Q: A phenylalanine on a loop marks this site on the DUF3558 domain-containing protein from Nocardia, and the binder is a nanobody.

The target sequence: MRRKPSQRSRIRQATRAVGVALAASALTVAAGCSGESHTAAGSTSATPTSTAPTSSPSSASNTSWNPCSIPDADIAATGLNPTKKQVGALGTKFPGWDICAWLSDSWYGLHVYSTSVHTFDEVVHNTTLFRDPQPVTVGGHAAVLLHHADNPKGCTIAFDIPQDPVQFEVTPKLSADQTGDSCSEVTRIANTLVKDLPAGK

The starting nanobody: QVQLQESGGGLVQAGGSLRLSCAASERLDDIYAGGWYRQAPGKEREFVATIFFFGMRFYADSVKGRFTISRDNAKNTVYLQMNSLKPEDTAVYYCAAEEETEGDWDIYWGQGTQVTVSS

Structure prediction before any mutation:
Amino acid sequence: MRRKPSQRSRIRQATRAVGVALAASALTVAAGCSGESHTAAGSTSATPTSTAPTSSPSSASNTSWNPCSIPDADIAATGLNPTKKQVGALGTKFPGWDICAWLSDSWYGLHVYSTSVHTFDEVVHNTTLFRDPQPVTVGGHAAVLLHHADNPKGCTIAFDIPQDPVQFEVTPKLSADQTGDSCSEVTRIANTLVKDLPAGK
Amino acid sequence: QVQLQESGGGLVQAGGSLRLSCAASERLDDIYAGGWYRQAPGKEREFVATIFFFGMRFYADSVKGRFTISRDNAKNTVYLQMNSLKPEDTAVYYCAAEEETEGDWDIYWGQGTQVTVSS
Repeated sequence: MRRKPSQRSRIRQATRAVGVALAASALTVAAGCSGESHTAAGSTSATPTSTAPTSSPSSASNTSWNPCSIPDADIAATGLNPTKKQVGALGTKFPGWDICAWLSDSWYGLHVYSTSVHTFDEVVHNTTLFRDPQPVTVGGHAAVLLHHADNPKGCTIAFDIPQDPVQFEVTPKLSADQTGDSCSEVTRIANTLVKDLPAGK
Repeated sequence: QVQLQESGGGLVQAGGSLRLSCAASERLDDIYAGGWYRQAPGKEREFVATIFFFGMRFYADSVKGRFTISRDNAKNTVYLQMNSLKPEDTAVYYCAAEEETEGDWDIYWGQGTQVTVSS
């Protein structure tokens, strides 16, 4: 039996912050989820999947790209906390997917997905999850911004990486009030992290 | 502390359907992911399905097209609809939930419910 002190305080803070006044925002204006780029850059490689021995240098060999290999410094440059990272969910690696998640110290979290079982077109045209696909440019790379059909608080940018498609997804943290726009945030984060994607073309 | 309780298991003939439910003992507004796992006698526990709070769903290859995971945030409940059941689906089914806190994730497991599919 394990208990963390912070879980008790969540009851007071867990809130219906979601969608309160923001639904009234009529943000149609500012929502310019155009290929607006923010920002910062930084680059450091990391290899999170190894059990941390001093193994051989990793190269692209016969494994798919692992999003958890994005360098901690680059993660930190986005405002995400590199120490609040999780591989997959429920201690489970899902067949055909590599998933890494981070929490920020602010209102948002990030998921990065790489899939070997779906094509880019299948990702982008999955109308169960997404709507209103919009071509955008992120750091000089062609991408598609995807609004969420089933969870409208999140926003996704997908890249057509020749090896395997990659998705960046920002959602509000469950433990925090949303104080920003997920499409703006995922765009800013993707501009910072696009250099860490596998070199496909 | 969070406790999970499965329900909806039982005996069903091949080709039949069951719907499993997983209820939590406290509010699950912070449920990051819900999942179902199963363990047949003499085998390791295996992944069946997961749903993230933002709607993405994942399935084991052996159940794709037959099983559907869903959740009801208002009732703090995760469901597994199991259709076209086969004898190979016979197992104890466990619910799991992953709770997001201010900066961490915690995993909770249910006690399991038996599903038996007779031929």

How should the results be read?

A: Every structure, and every gain, loss or tie, is computed rather than measured. Each step is compared with the baseline, the best design so far. Numbering runs sequentially along each chain, with no antibody scheme.

Q: What does Trp105Ser do in CDR3?

A: Predicted affinity decreases. The tryptophan lies against the target's Lys84, Lys85, Gln86, Ala101 and Leu103, whereas serine offers only a hydrogen bond to Gln86. A small polar group probably leaves too much of this patch uncovered.

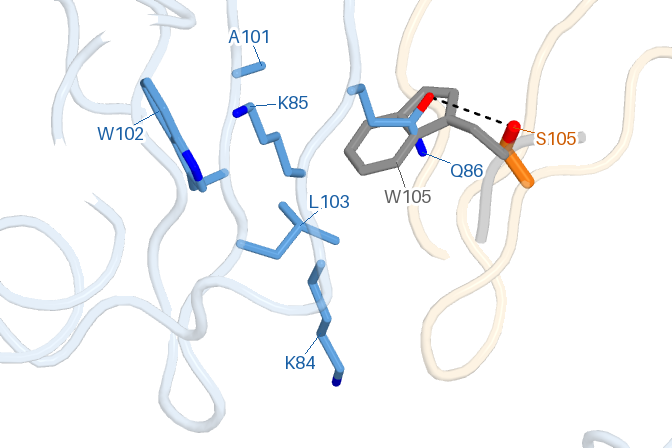
Trp105Ser beside target Lys84, Gln86 and Leu103, with the old side chain gray, the new one orange and target residues blue. The close-ups each come from a single predicted structure, whose polar contacts are dashed; only those that persist from model to model count as bonds in the text.

Q: And Arg57Tyr with Phe58Asn, in CDR2?

A: Computed binding goes down sharply. Phe58 sits among the target's Phe94, Trp97, Ile99 and Tyr113, while asparagine only grazes Phe94 and Pro95. Position 57 goes from brushing target Thr128 to no lasting contact. Lost hydrophobic packing is a plausible cause, but the two changes cannot be separated.

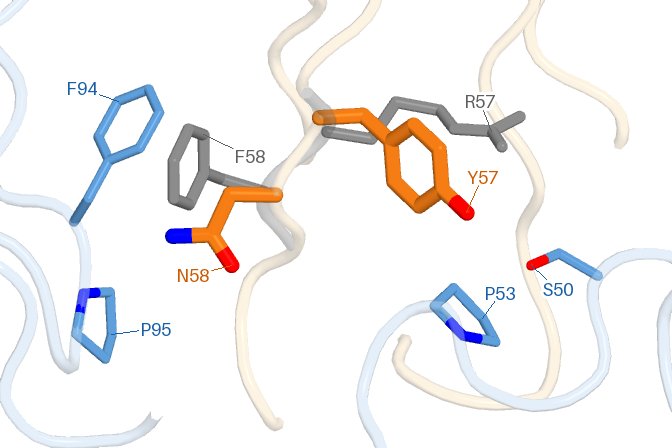
Arg57Tyr and Phe58Asn, with target Phe94 and Pro95.

Q: What about Phe54Gln, in the same loop?

A: Predicted affinity is higher, and this becomes the baseline. Phenylalanine touches the target's His111, Tyr113, Asn151, Glu169 and Thr171. In a shifted pose, glutamine meets Phe130 and His148 and hydrogen-bonds to Glu169. An amide likely suits that carboxylate better than a nonpolar ring does.

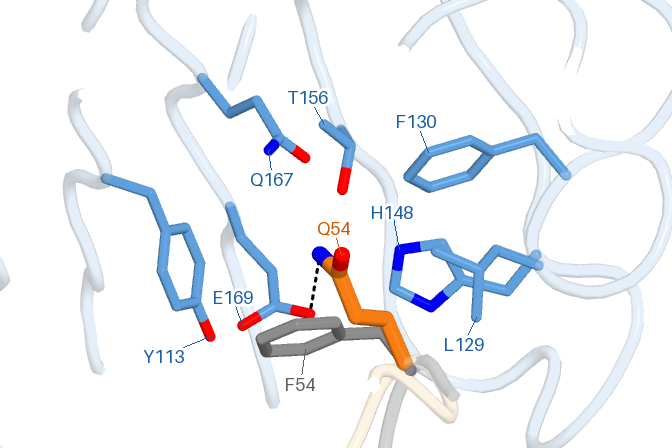
Phe54Gln, with target Phe130, His148 and Glu169.

Q: How does Phe53Thr in CDR2 fare alongside Glu99Tyr in CDR3?

A: Computed binding is about the same, so neither is kept. Phe53 spans target residues including His148, Asn151 and Thr171, and threonine retains only Thr171. Either residue at 99 rests on target Leu174. The binder's Gln54 loses its hydrogen bond while its Asp29 reaches target Lys153. These contacts do not readily explain the tie.

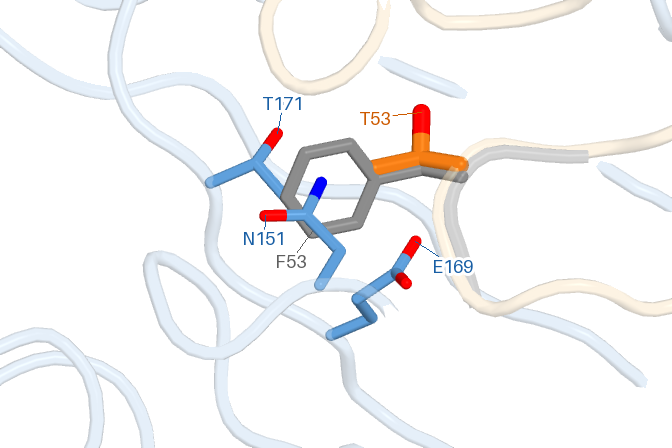
Phe53Thr, with target Asn151, Glu169 and Thr171.

Q: What happens with Gln54Tyr?

A: The change is computed to be unfavorable. Tyrosine hydrogen-bonds to the target's Thr171 and the Pro172 backbone, but gives up glutamine's partners, Phe130, His148 and Glu169. Where this side chain lands seems to matter more than simply forming hydrogen bonds.

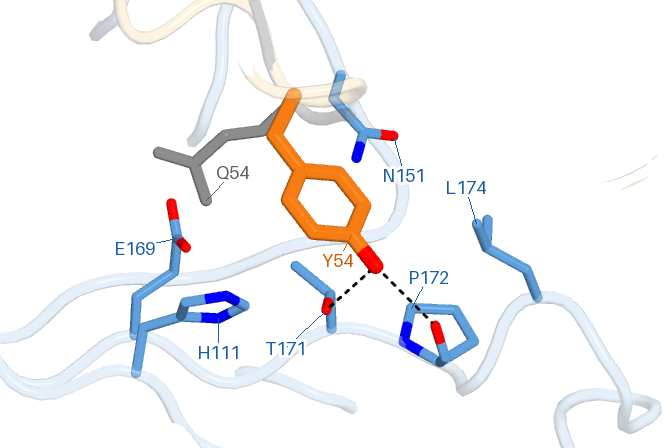
Gln54Tyr, with target His111, Thr171 and Pro172.

Q: And Arg57His?

A: Predicted affinity is much lower. Arginine has no stable partner in this baseline, and histidine touches target Leu129. The pose moves, separating the binder's Asp30 from target Leu174 and its Trp105 from target Ala101. The local contacts do not account for so large a drop, so arginine may matter indirectly.

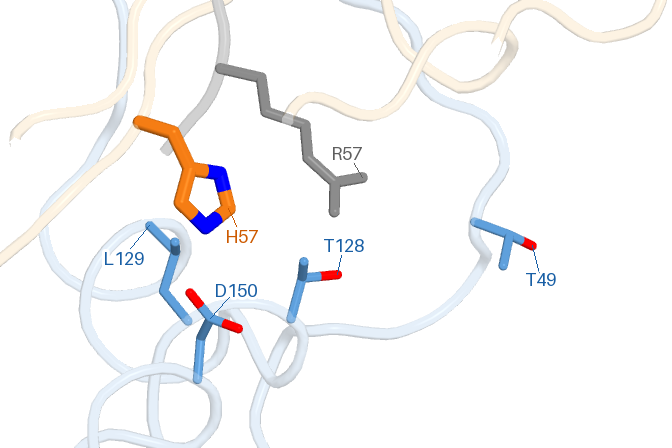
Arg57His, with target Thr128, Leu129 and Asp150.

Q: What comes of Gly34Val in CDR1 plus Glu100Leu in CDR3?

A: Predicted affinity holds level, and the baseline stands. Position 34 only skims target Leu90 either way. Glu100 hydrogen-bonds to the target's Leu174 and Ser175. Leucine loses Ser175 but has a backbone bond to Leu174 and adds packing on Gly109 and His111, perhaps an even trade.

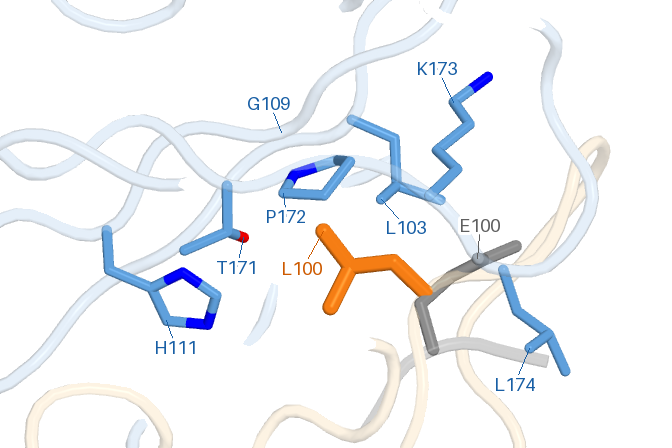
Glu100Leu, with target Leu103, His111 and Leu174.

Q: What does Tyr32Phe do in CDR1?

A: It is computed to be neutral and is not kept. Both rings lean on target His111, suggesting that the hydroxyl adds little here.

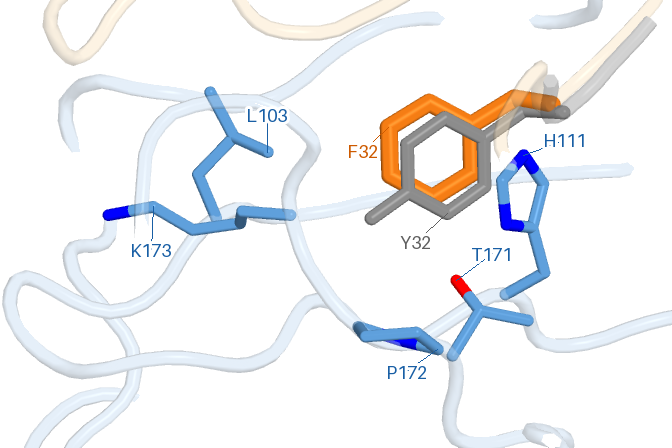
Tyr32Phe, with target Leu103 and His111.

Q: How about Trp105Leu?

A: Computed binding hardly moves, so tryptophan stays. Leucine keeps the target's Gln86 and Leu103 but loses Ala101, Trp102, His111 and a hydrogen bond to the Lys84 backbone. Given the serine result, hydrophobic cover around Leu103 may count for more than the whole indole.

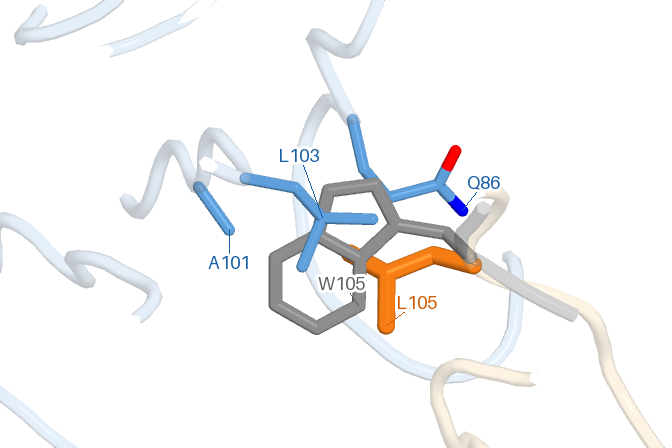
Trp105Leu, with target Gln86, Ala101 and Leu103.

Q: And Gly55Leu, in CDR2?

A: Computed binding goes down. Glycine just brushes target Leu129, while leucine presses against target Asp150, and the binder's Phe53 slips from target Thr171 to Leu174. A greasy group beside a carboxylate may be costly, or the loop may need glycine's flexibility.

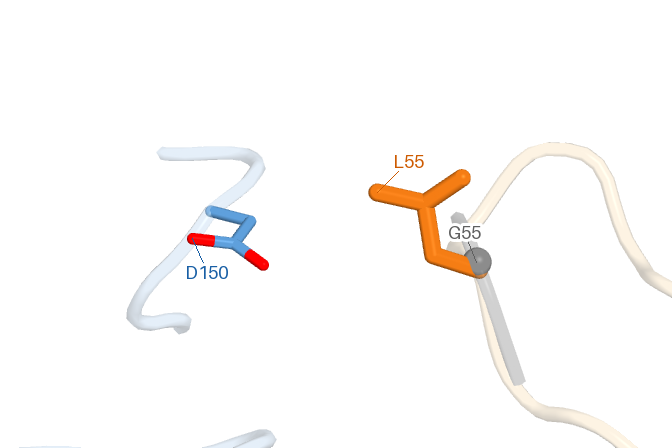
Gly55Leu, with target Asp150.

Q: What about Phe58Ile together with Trp105Phe?

A: Predicted affinity increases, and both join Gln54 in the baseline. Isoleucine keeps the old ring's contacts with target Phe94 and Trp97. Phe105 loses target His111 and the bond to the Lys84 backbone, but lies along Lys84 and Lys85 while still covering Gln86, Ala101, Trp102 and Leu103. As the pose shifts, the binder's Gln54 gains a hydrogen bond to target Gln167. Better overall seating may be the reason, though neither change can be credited alone.

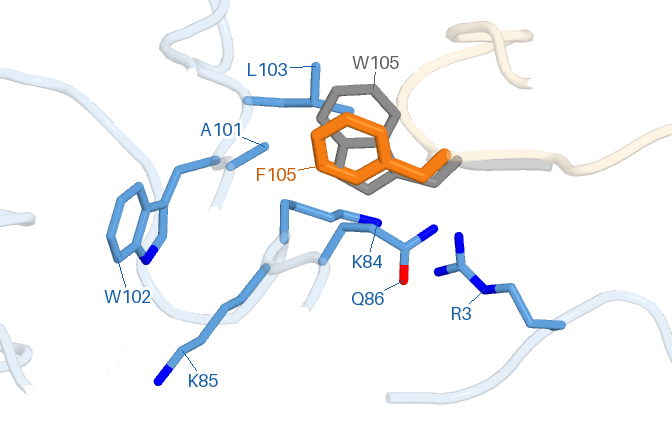
Trp105Phe, with target Lys84, Gln86, Trp102 and Leu103.

Q: What is the effect of Asp30Pro, in CDR1?

A: Predicted affinity is essentially unchanged, and aspartate stays. Its salt bridge to target Lys153 disappears, and proline finds no lasting partner. New hydrogen bonds from the binder's Tyr32 and Asn73 to the target's Pro172 backbone and Asn151, respectively, may compensate.

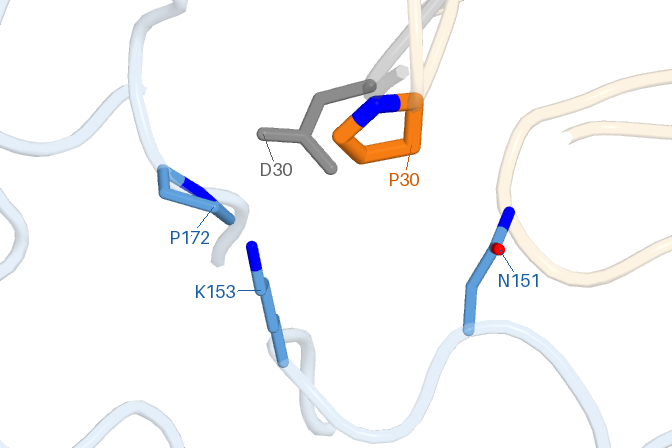
Asp30Pro, with target Asn151, Lys153 and Pro172.

Q: And Glu100Leu by itself?

A: Computed binding stays level, leaving the baseline as it is. Leucine again exchanges hydrogen bonding to target Ser175 for packing on His111, while staying against Leu103 and Lys173. The position appears to accept either chemistry.

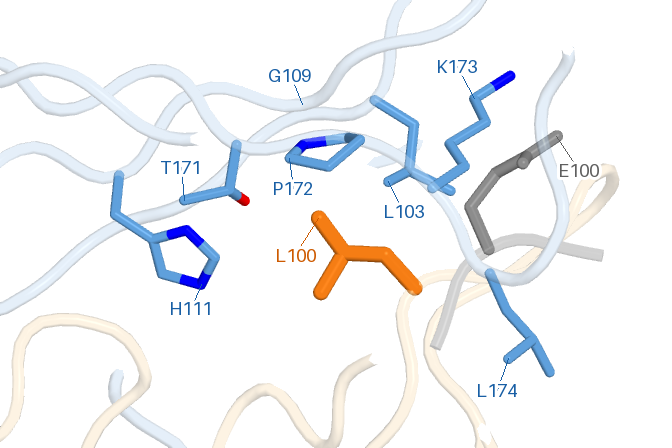
Glu100Leu, with target His111, Lys173 and Leu174.

Q: How does Gln54Tyr fare on this baseline?

A: Predicted affinity is lower. Tyrosine moves to the target's Asn151, Thr171, Pro172 and Leu174, abandoning Phe130, His148 and the hydrogen bonds to Gln167 and Glu169. The binder's Asp30 also loses its salt bridge. Leaving glutamine's niche is again the likely cost.

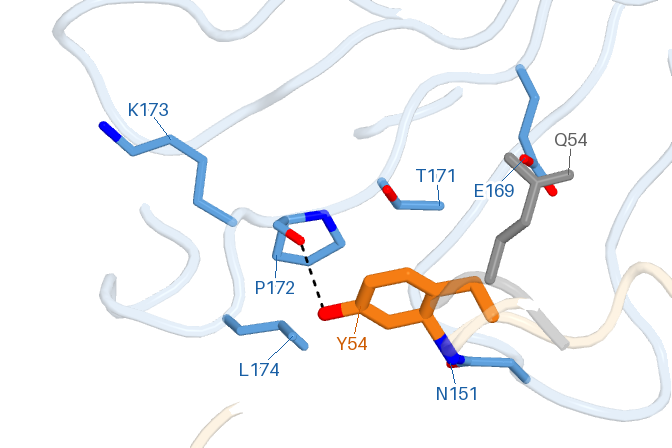
Gln54Tyr, with target Asn151, Thr171 and Leu174.

Q: What about Phe53Tyr?

A: The change is computed to make little difference and is not adopted. The ring keeps the target's His148, Asn151, Gly154 and Thr171, adding contact with Glu169 and backbone-mediated hydrogen bonds with Asn151 and Gly154. Those bonds may only repay the cost of displacing water.

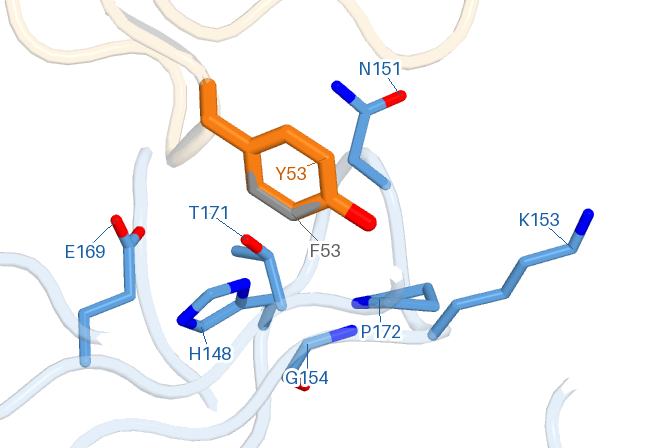
Phe53Tyr, with target His148, Asn151 and Gly154.

Q: And Phe53Tyr combined with Gln54Tyr?

A: Predicted affinity roughly matches the baseline, which is retained. Tyr53 keeps the target's His148, Asn151 and Thr171. Tyr54 now stays by target Phe130 and His148, reaches Tyr113 and Leu129, and hydrogen-bonds to Gln167, though not Glu169. Its neighbor seems to let it occupy glutamine's niche, which could explain why the penalty vanishes.

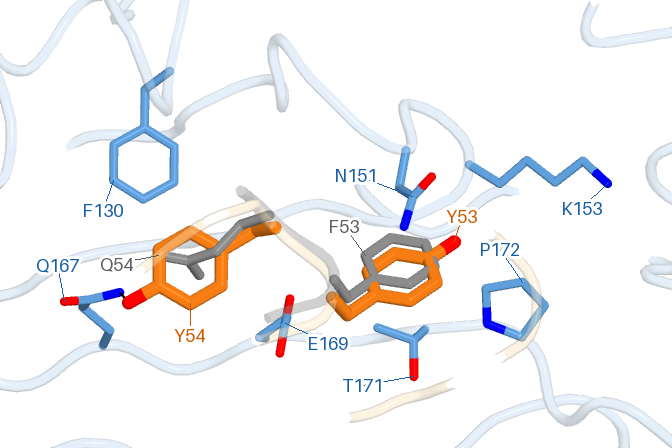
Phe53Tyr and Gln54Tyr, with target Phe130, Asn151 and Gln167.

Q: Which design comes out best overall?

A: The one carrying Phe54Gln, Phe58Ile and Trp105Phe, whose predicted affinity is far higher than the starting nanobody's and whose interface is modelled with confidence.

Its sequence: QVQLQESGGGLVQAGGSLRLSCAASERLDDIYAGGWYRQAPGKEREFVATIFFQGMRIYADSVKGRFTISRDNAKNTVYLQMNSLKPEDTAVYYCAAEEETEGDFDIYWGQGTQVTVSS

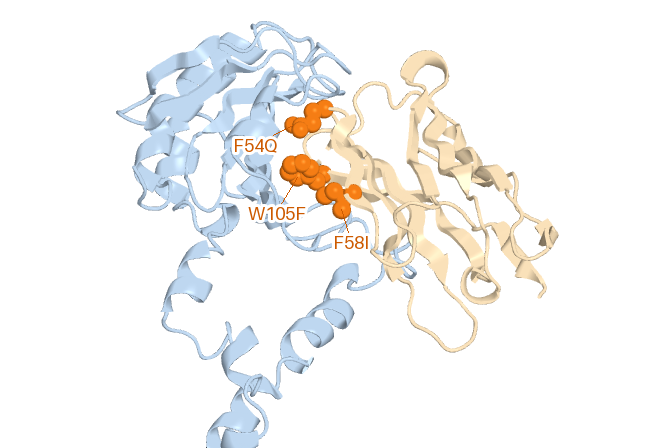
The final complex, with the target pale blue, the binder pale orange and the side chains from Phe54Gln, Phe58Ile and Trp105Phe as orange spheres.

Q: What does this target want from a binder?

A: The predictions favor hydrophobic cover over the target's Leu90, Phe94 and Trp97, supplied by binder residues including Tyr37, Phe47, Phe52, Met56 and Ile58, though of these only position 58 is varied. At binder position 54 they favor glutamine, lying against target Phe130 and His148 and hydrogen-bonding to Gln167 and Glu169. At 105 they favor a hydrophobic side chain over target Gln86 and Leu103, with phenylalanine in the best design. Binder positions 30, 32, 53 and 100 tolerate the alternatives tried.

The predictions argue against serine at 105, leucine in place of Gly55, and a ring at 54 that strays from glutamine's niche. They also favor keeping the binder's Arg57, even though it has little direct contact with the target.